The binder covered a mostly helical surface near the N-terminus of alkyl hydroperoxide reductase AhpD, where small and hydrophobic side chains lay between charged ones.

Target sequence: MTRIDMARTNKLGYAAVLGMEAYSRKSVEPRLYELIKLRASILNGCGFCVDMHATEGAKRGIPQRTLHAVGAWQHAKGFFDARELAALALTDAVTQLGPETVTDEIWNTAAQHFDDGELGGLVMAICTINVWNRIAIATEMAPPIDDKHPIV

Starting sequence of the 90-residue minibinder: GEFLRNLSEEEFEEFVSYMYDVMLDLYYFMHVAYLRGNERVSESDLVELAQIIYQIQNVKDAEELEEVLKSLIKFVKKHPEIVEKYLKSQ

A model of the two together, with the target as the first chain:
């Protein structure tokens, strides 16, 4: 039961966020982008977003075991390569902001695997999914549950 | 029409996903052109395409998909120069 359909009530605002999405999709490898989106969505507790990005990750060929491991990646590191681990750590730090959240250690580890342009792309991608998560949560978007999307 | 109505549920979702990716690629191309001051791309052009992209994400059957594709065709026909540049850049 969505409170408002923001894409229709605020078309220019939706277009602005879509611009961020289009940029981010071009700036991060497709598999990595799905992992980032799923991880941030889990951290923010966005049920609509978790359902969407787990489904999209599977369509992109990410194994179910890997998708399940995203929620506990720090204790399932064998499922991810070094670039992915660095990006997941950065995702956590940027998503769960606090006084000392994005430490030099987290940043410098990411910088070992990503150049400056790629790092900027990662930051933009993480910010973009956080925007989508907040919109979906604030407007109470829910995953579909019907004959085409069964839960049993 | 008839092609869309004969798709299985899996084929339907794959086609929708494919069209979403194509439209989002076009959106990126037009957005960059707009930001660089290309007077042939306006803010309202971006809003129009964004609405079509929103619609494709929400199609439930072949009839709705057909209507979205008609909207895309009309949009493409309004913007022959920028769409041609996009296609050449691919």
């Amino acid at each position: 039961m969505t409170r408002i359909d923001m894409a229709r009530t605020n078309k220019l605002g939706y277009a602005a966020v879509l611009g961020m999405e289009a940029y981010s999709r071009k700036s991060v490898e497709p598999r990595l982008y799905e992992l980032i989106k799923l991880r941030a969505s889990i951290l923010n507790g966005c049920g609509f977003c978790v359902d969407m990005h787990a489904t999209e990750g599977a369509k992109r060929g990410i194994p179910q075991r890997t998708l399940h491991a995203v929620g506990a990646w720090q204790h399932a590191k064998g499922f991810f390569d070094a670039r992915e681990l660095a990006a997941l750590a950065l995702t956590d730090a940027v998503t769960q902001l606090g006084p000392e959240t994005v430490t030099d250690e987290i940043w410098n580890t990411a910088a070992q695997h990503f150049d400056d342009g790629e790092l900027g792309g990662l930051v933009m991608a993480i910010c973009t999914i956080n925007v989508w998560n907040r919109i979906a949560i604030a407007t109470e978007m829910a995953p579909p549950i019907d004959d085409k999307h069964p839960i049993v | 029409g008839e092609f869309l109505r004969n798709l299985s549920e899996e084929e339907f979702e794959e086609f929708v996903s494919y069209m979403y990716d194509v439209m989002l690629d076009l959106y990126y191309f037009m957005h960059v052109a707009y930001l660089r001051g290309n007077e042939r791309v306006s803010e309202s052009d971006l809003v129009e395409l964004a609405q079509i992209i929103y619609q494709i994400q929400n199609v439930k059957d072949a009839e709705e998909l057909e209507e979205v594709l008609k909207s895309l065709i009309k949009f493409v026909k309004k913007h022959p120069e920028i769409v041609e540049k996009y296609l050449k850049s691919q």

The binder's second helix lay along the target from A15 to K26, forming salt bridges with R25 and K26, while its third helix covered target residues between D5 and L18. All structures were modeled, and the effects on binding are estimates that have not been tested by experiment. Each mutant was built on and compared with the template, the best design up to that point.

In E9->N/E10->D/K60->R, binder E9 had grazed target K148, E10 had no lasting contact, and the loop residue K60 had hydrogen-bonded to K148 through its backbone. The mutations were predicted to be tolerated, with no gain, and the template was kept. N9 and D10 made no persistent contacts, and the binder's new arginine retained the backbone bond, which needs no particular side chain.

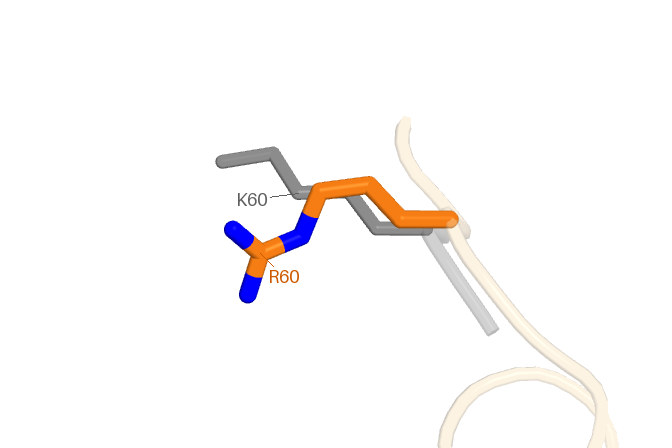
The binder's K60->R mutation, with the old side chain in gray and the new one in orange; target residues, blue in close-ups, are too distant to appear here. Here and below, any dashes link polar atoms that lie close in one sampled model; only those that persist from model to model count as bonds in the text.

D21->R/Y28->W/H31->S changed the second helix, where D21 had paired with target R25, Y28 had rested against target A22, Y23 and K26, and H31 had brushed target G19. This mutant ranked lower. W28 kept the tyrosine's partners and S31 had none, while R21 placed a positive charge near target R25 and R60. Trading a salt bridge for repulsion was the likeliest cause.

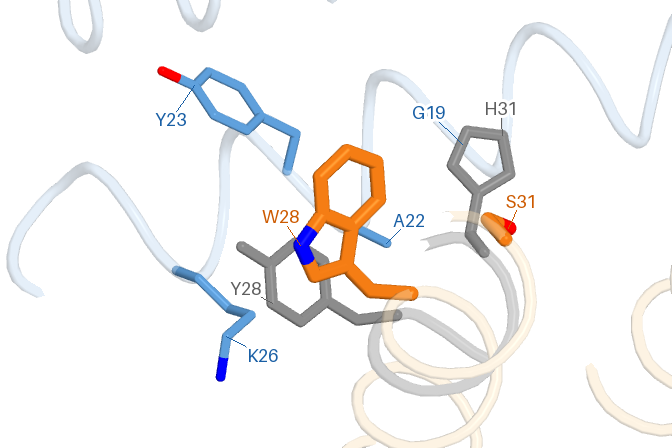
Y28->W/H31->S beside target G19, A22, Y23 and K26.

L24->V/Y27->W/Q51->Y altered three central residues. L24 had lain against target L18, A22 and R25; Y27 had covered target L18 and G19 and hydrogen-bonded to the A15 backbone; Q51 had touched target K11 and bonded to the A7 backbone. The predicted effect was strongly negative, and the binder could not be placed reliably. Valine has less reach than leucine, and the bulkier aromatics may not have fitted where the backbone bonds had formed.

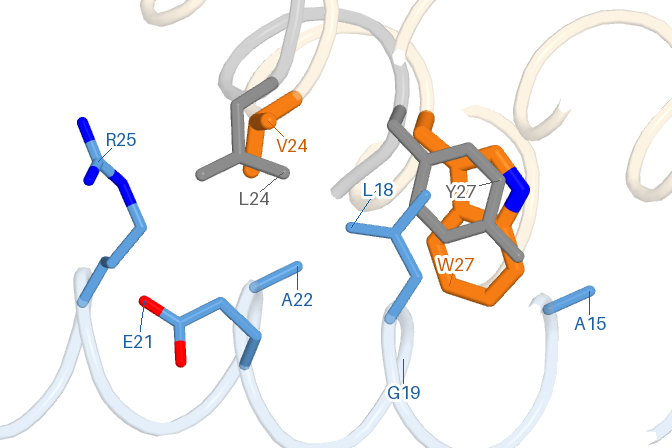
L24->V/Y27->W near target A15, L18, G19, A22 and R25.

E9->N/E43->Y/Q57->I replaced the glutamate near target K148, a glutamate lying against target L12, and a glutamine hydrogen-bonded to target Y14. It ranked higher and became the template. Y43 contacted target L12 and A15 and hydrogen-bonded to the backbone of L12 and A16, whereas I57 only skimmed Y14 and N9 had no stable partner. Tyrosine probably suited this nonpolar patch by covering it with a ring while offering a hydroxyl to the main chain, although its contribution was not isolated.

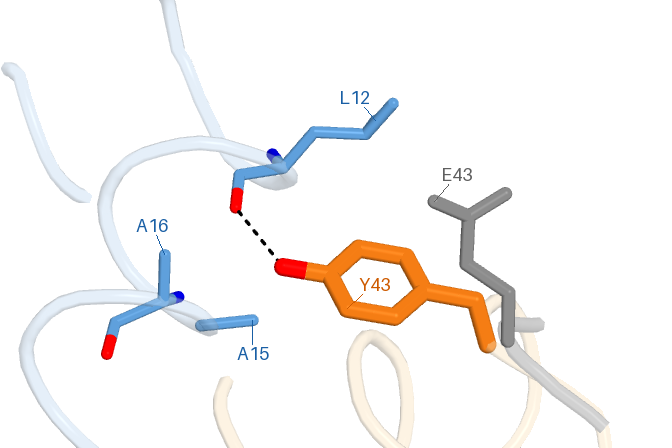
E43->Y with target L12, A15 and A16.

F12->L/Y43->L/Y54->R exchanged that tyrosine, along with F12, which had no regular target contact, and Y54, which had hydrogen-bonded to target D5 and nestled among D5, A7, R8 and Y14. The combination was predicted to be highly damaging. L43 retained only target L12, and R54 formed a salt bridge with D5 and touched A7 and Y14 but not R8. The new charge pair apparently could not make up for the lost rings and backbone bonds.

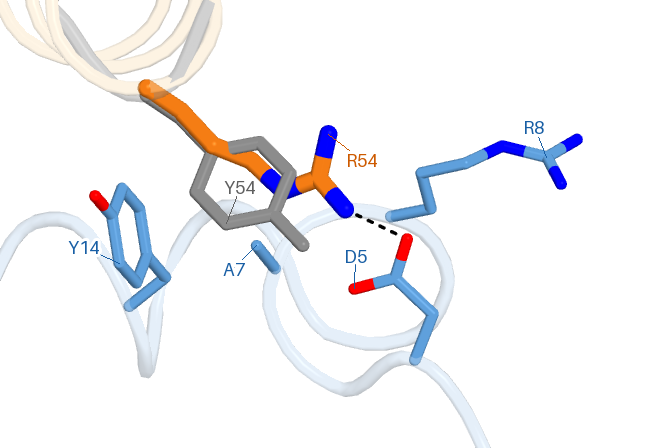
Y54->R among target D5, A7, R8 and Y14.

In L24->K/Y54->L/K60->H, the original residues had contacted target L18, A22 and R25 (L24), occupied the site around target D5 and Y14 (Y54), and lightly touched target K148 (K60). The mutant ranked far lower and gave no dependable binding mode. Lysine would bring charge to a largely hydrophobic contact beside R25, and leucine could not hydrogen-bond to D5.

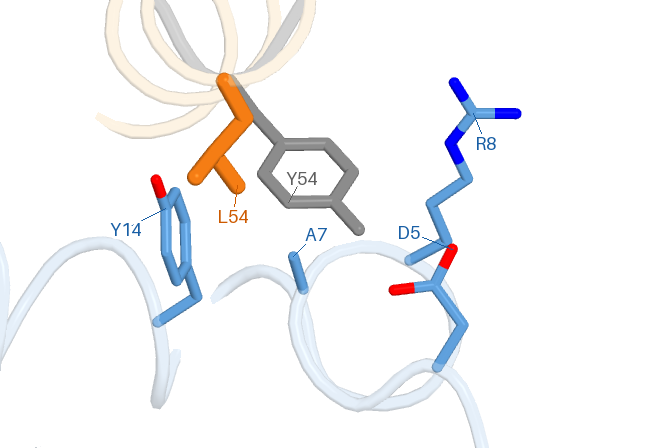
Y54->L superimposed on the template's pose, with target D5, A7, R8 and Y14.

L24->I/D25->Q/Y43->D changed the leucine over target L18 and A22, the aspartate paired with target K26, and the tyrosine on target L12 and A15. A large negative effect was predicted, with the binder in a different pose. I24 now met target Y14, Q25 had no consistent partner, and D43 formed salt bridges with target R25 and R60. Removing anchors from both helices may have let the new acid settle on a basic patch instead.

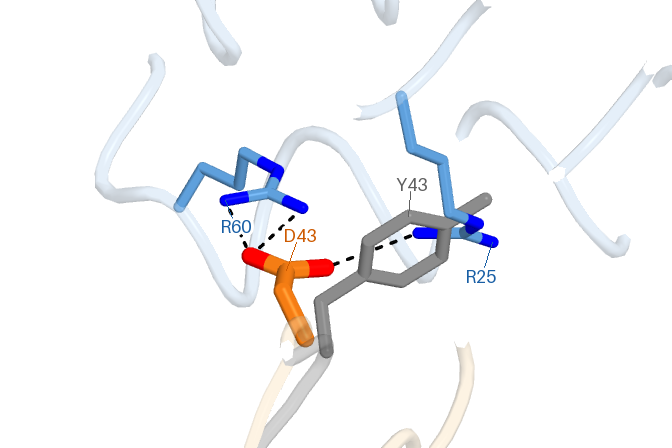
Y43->D near target R25 and R60, with the earlier binder superimposed on the new pose.

L24->I/Q51->R/Y54->H combined the same isoleucine with replacements for Q51, which had bonded to the target's A7 backbone, and Y54, which had bonded to target D5. It ranked much lower, and the pose shifted. I24 kept the leucine's partners, but R51 lost the backbone bond and lay against the like-charged target K11. H54 touched target A7 and hydrogen-bonded to Y14, no longer reaching D5 or R8. These contacts pointed mainly to the third helix as the source of the loss.

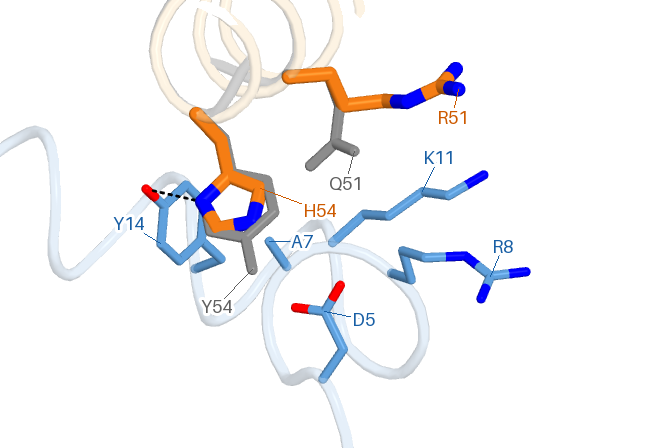
Q51->R/Y54->H with target D5, A7, R8, K11 and Y14.

Y43->E/V47->A/Q55->N restored the starting glutamate in place of the tyrosine on target L12 and A15, and shortened V47, which had touched target K11 and L12, and Q55, which had just reached target R8. The mutations were predicted to be severely damaging, leaving the binder's position uncertain. Glutamate had been compatible with the starting pose, so the added loss of nonpolar surface at position 47 may have mattered.

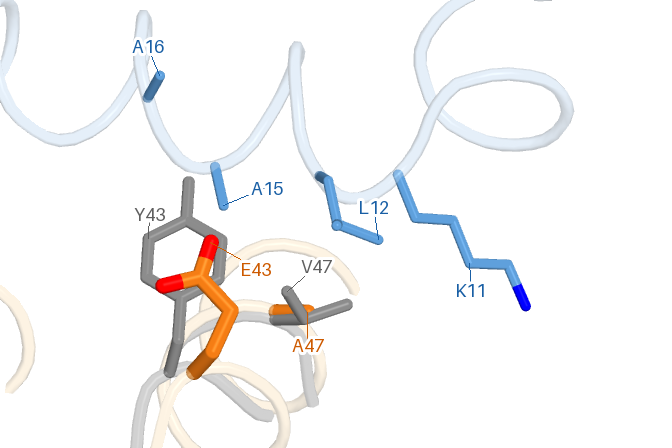
Y43->E/V47->A overlaid on the template's pose, with target K11, L12, A15 and A16.

L24->E/A50->Y/Y54->K affected the leucine on target L18 and A22, an alanine set against target Y14 and A15, and the tyrosine at target D5. The predicted effect was sharply negative, and no credible complex emerged. Position 50 probably had too little room for a ring, and the other mutations put charges where uncharged side chains had covered the target.

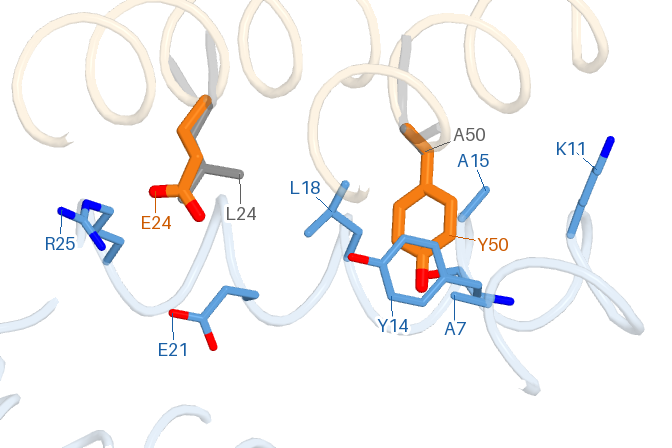
L24->E/A50->Y overlaid on the template's pose, near target Y14, A15, L18 and R25.

E13->D/S17->L/E48->D involved peripheral residues: E13 had marginal contact with target K59, and S17 and E48 had no sustained contact. This mutant was predicted to be advantageous and was adopted as the template. D13 lay against target K59 and formed a salt bridge with it, L17 leaned on target K59 and R60, and D48 stayed out of the interface. The gain plausibly came from extending the interface, with leucine covering the aliphatic stems of the basic side chains and aspartate meeting a charged tip.

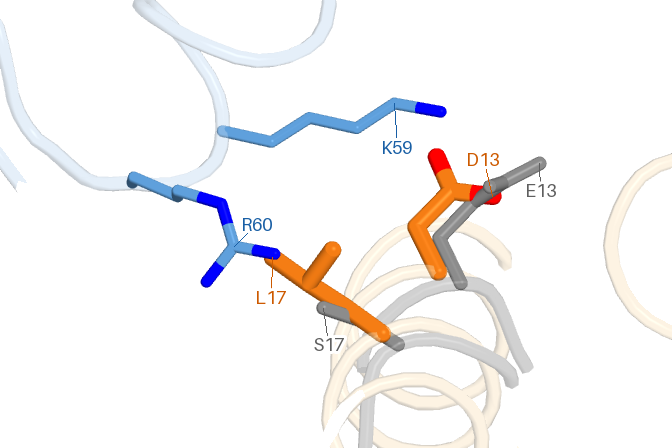
E13->D/S17->L beside target K59 and R60.

In Y20->I/Y27->V/K60->T, Y20 had skirted target E21, R25 and R60, Y27 had spanned target A15, L18 and G19, and binder K60 had made its backbone bond to target K148. The mutant fell far below the template in rank and lacked a well-defined pose. Valine could neither reach as far as Y27 nor bond to the A15 backbone, which offered the simplest explanation.

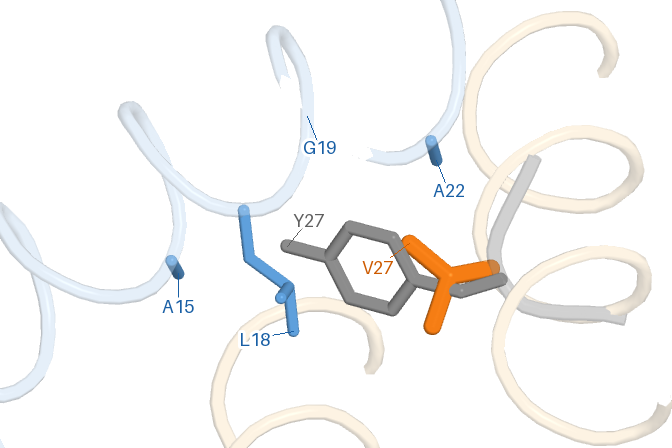
Y27->V placed on the template's pose, with target A15, L18, G19 and A22.

Y20->R/Q51->W/Q55->D replaced the tyrosine bordering target R25 and the glutamines at target A7 (Q51) and R8 (Q55). It was predicted to be very damaging. R20 gained a salt bridge with target E56, W51 touched target A7, R8 and K11 without the backbone bond, and D55 had no firm contact. Binder L24 also lost target A22, and Y54 lost its packing with target D5 and R8, suggesting that the bulky tryptophan disturbed the surrounding fit.

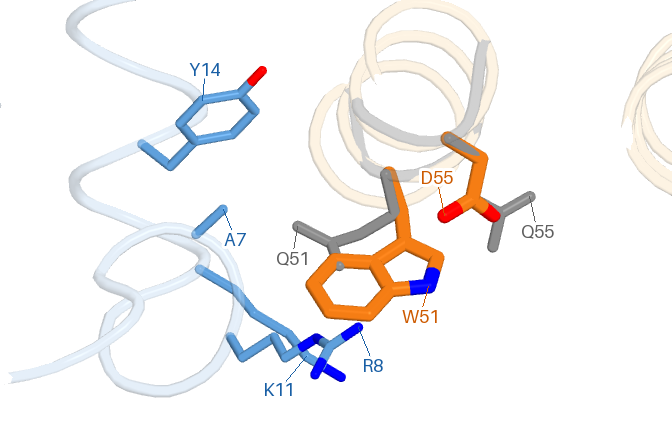
Q51->W/Q55->D with target A7, R8, K11 and Y14.

D21->Q/L24->R/Y43->W changed the aspartate now bridging target R25 and R60, the leucine beside target R25, and the tyrosine bonded to the target's L12 and A16 backbone. The ranking dropped steeply, and the modeled placement was unreliable. Removing an acid and adding a base next to R25 would be expected to weaken binding, and tryptophan lacks the tyrosine hydroxyl.

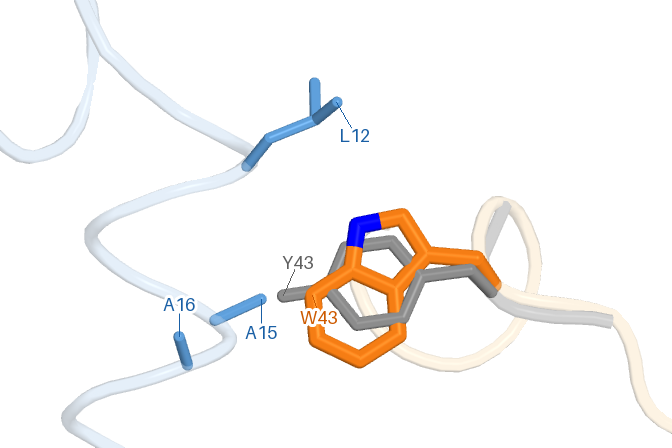
Y43->W superimposed on the template's pose, with target L12, A15 and A16.

Y27->L/V47->Y/Q51->K substituted the residues bonded to the target backbone at A15 (Y27) and A7 (Q51), together with the valine against target K11 and L12. The predicted effect was heavily negative, with no convincing pose. Leucine could not supply the A15 bond, tyrosine may have crowded position 47, and lysine would face the positive charge of K11.

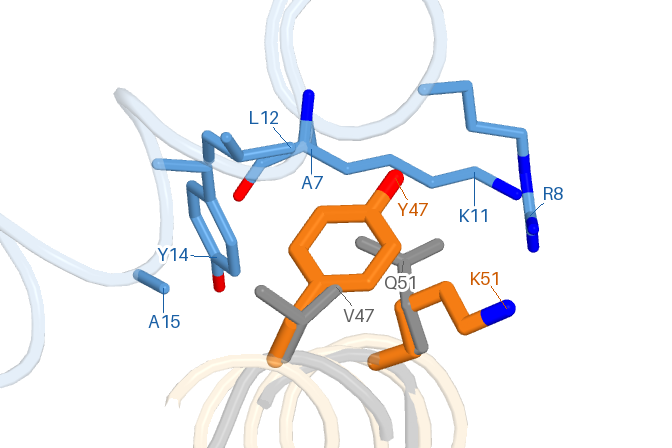
V47->Y/Q51->K placed on the template's pose, near target A7, R8, K11 and L12.

Y20->M/Y27->L/Y54->R exchanged three tyrosines, which had bordered target R25, covered target L18 and G19, and bonded to target D5, respectively. It ranked far lower, and the binding geometry was unresolved. Both helices gave up a ring that combined packing with a hydrogen bond, a likely reason for the decline.

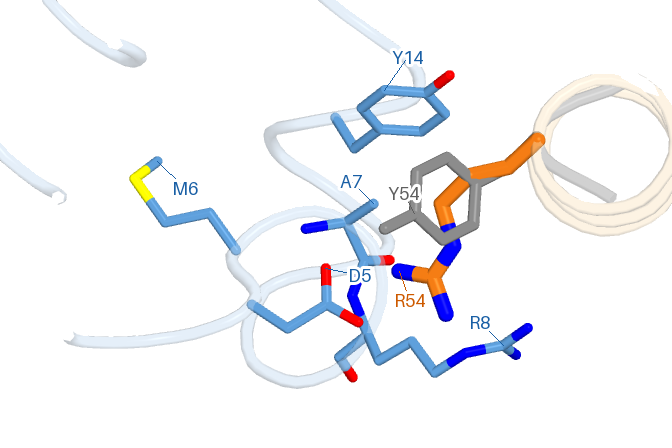
Y54->R overlaid on the template's pose, with target D5, A7, R8 and Y14.

In L17->A/Y20->W/V47->T, L17 had rested on target K59 and R60, Y20 had sat at the edge of target E21, R25 and R60, and V47 had met target K11 and L12. These mutations were predicted to be strongly damaging and yielded no trustworthy pose. Alanine and threonine both reduce hydrophobic contact, but the earlier contacts did not fully explain so large a loss.

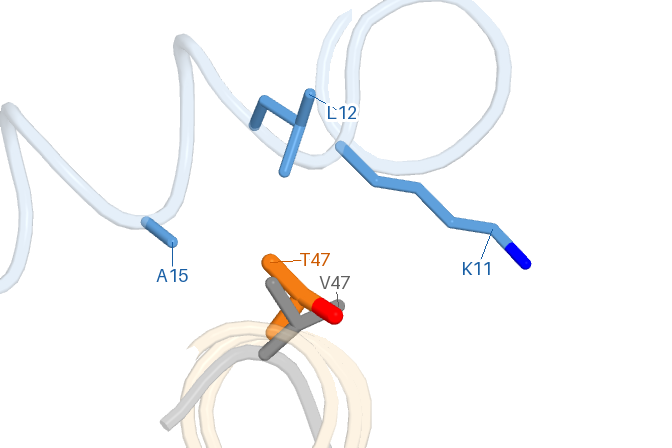
V47->T beside target K11, L12 and A15.

Y28->H/H31->V/Y54->K replaced the tyrosine over target A22, Y23 and K26, the histidine close to target G19, and the tyrosine between target D5 and Y14. The mutant ranked much lower, and its position on the target was indeterminate. Histidine offers a smaller, more polar ring, and lysine, though able in principle to pair with D5, would lie near target R8 and probably fill the site less well.

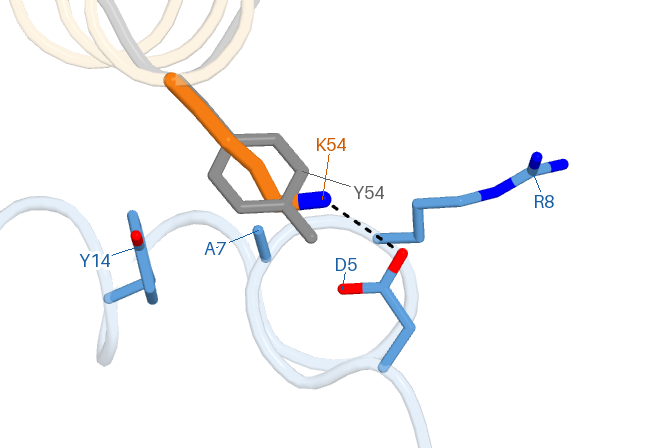
Y54->K among target D5, A7, R8 and Y14.

The best design overall carried E9->N/E13->D/S17->L/E43->Y/E48->D/Q57->I. It ranked far higher than the starting design, and its interface was predicted with confidence.

Final sequence: GEFLRNLSNEEFDEFVLYMYDVMLDLYYFMHVAYLRGNERVSYSDLVDLAQIIYQIINVKDAEELEEVLKSLIKFVKKHPEIVEKYLKSQ

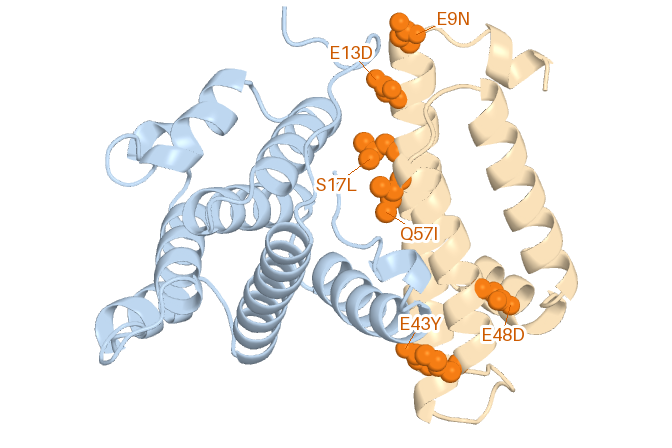
The final complex, with the target in pale blue, the binder in pale orange and side chains that differ from the start as orange spheres.

Because mutations were always combined, the preferences at single positions remained inferences. The predictions favored a hydrophobic center on the binder: L24 and I53 over target L18, a small residue at 50 against target Y14 and A15, and a compact nonpolar one at 47 against target K11 and L12. Around it, they favored side chains that both packed and hydrogen-bonded, namely Y27, Y43 and Q51 to the target backbone and Y54 to target D5, with an aromatic at 28 over target A22 and Y23. The target's basic rim was best matched by aspartates at binder positions 13, 21 and 25, facing K59, R25 and R60, and K26, respectively, and by leucine at 17 along target K59 and R60.

The predictions argued against positive charge at binder positions 21 and 51, either charge at 24, large rings at 47, 50 and 51, and replacement of the tyrosines at 27, 43 and 54. Every mutant that altered binder Y20 also ranked far lower, so it appeared safer to retain despite its light contacts.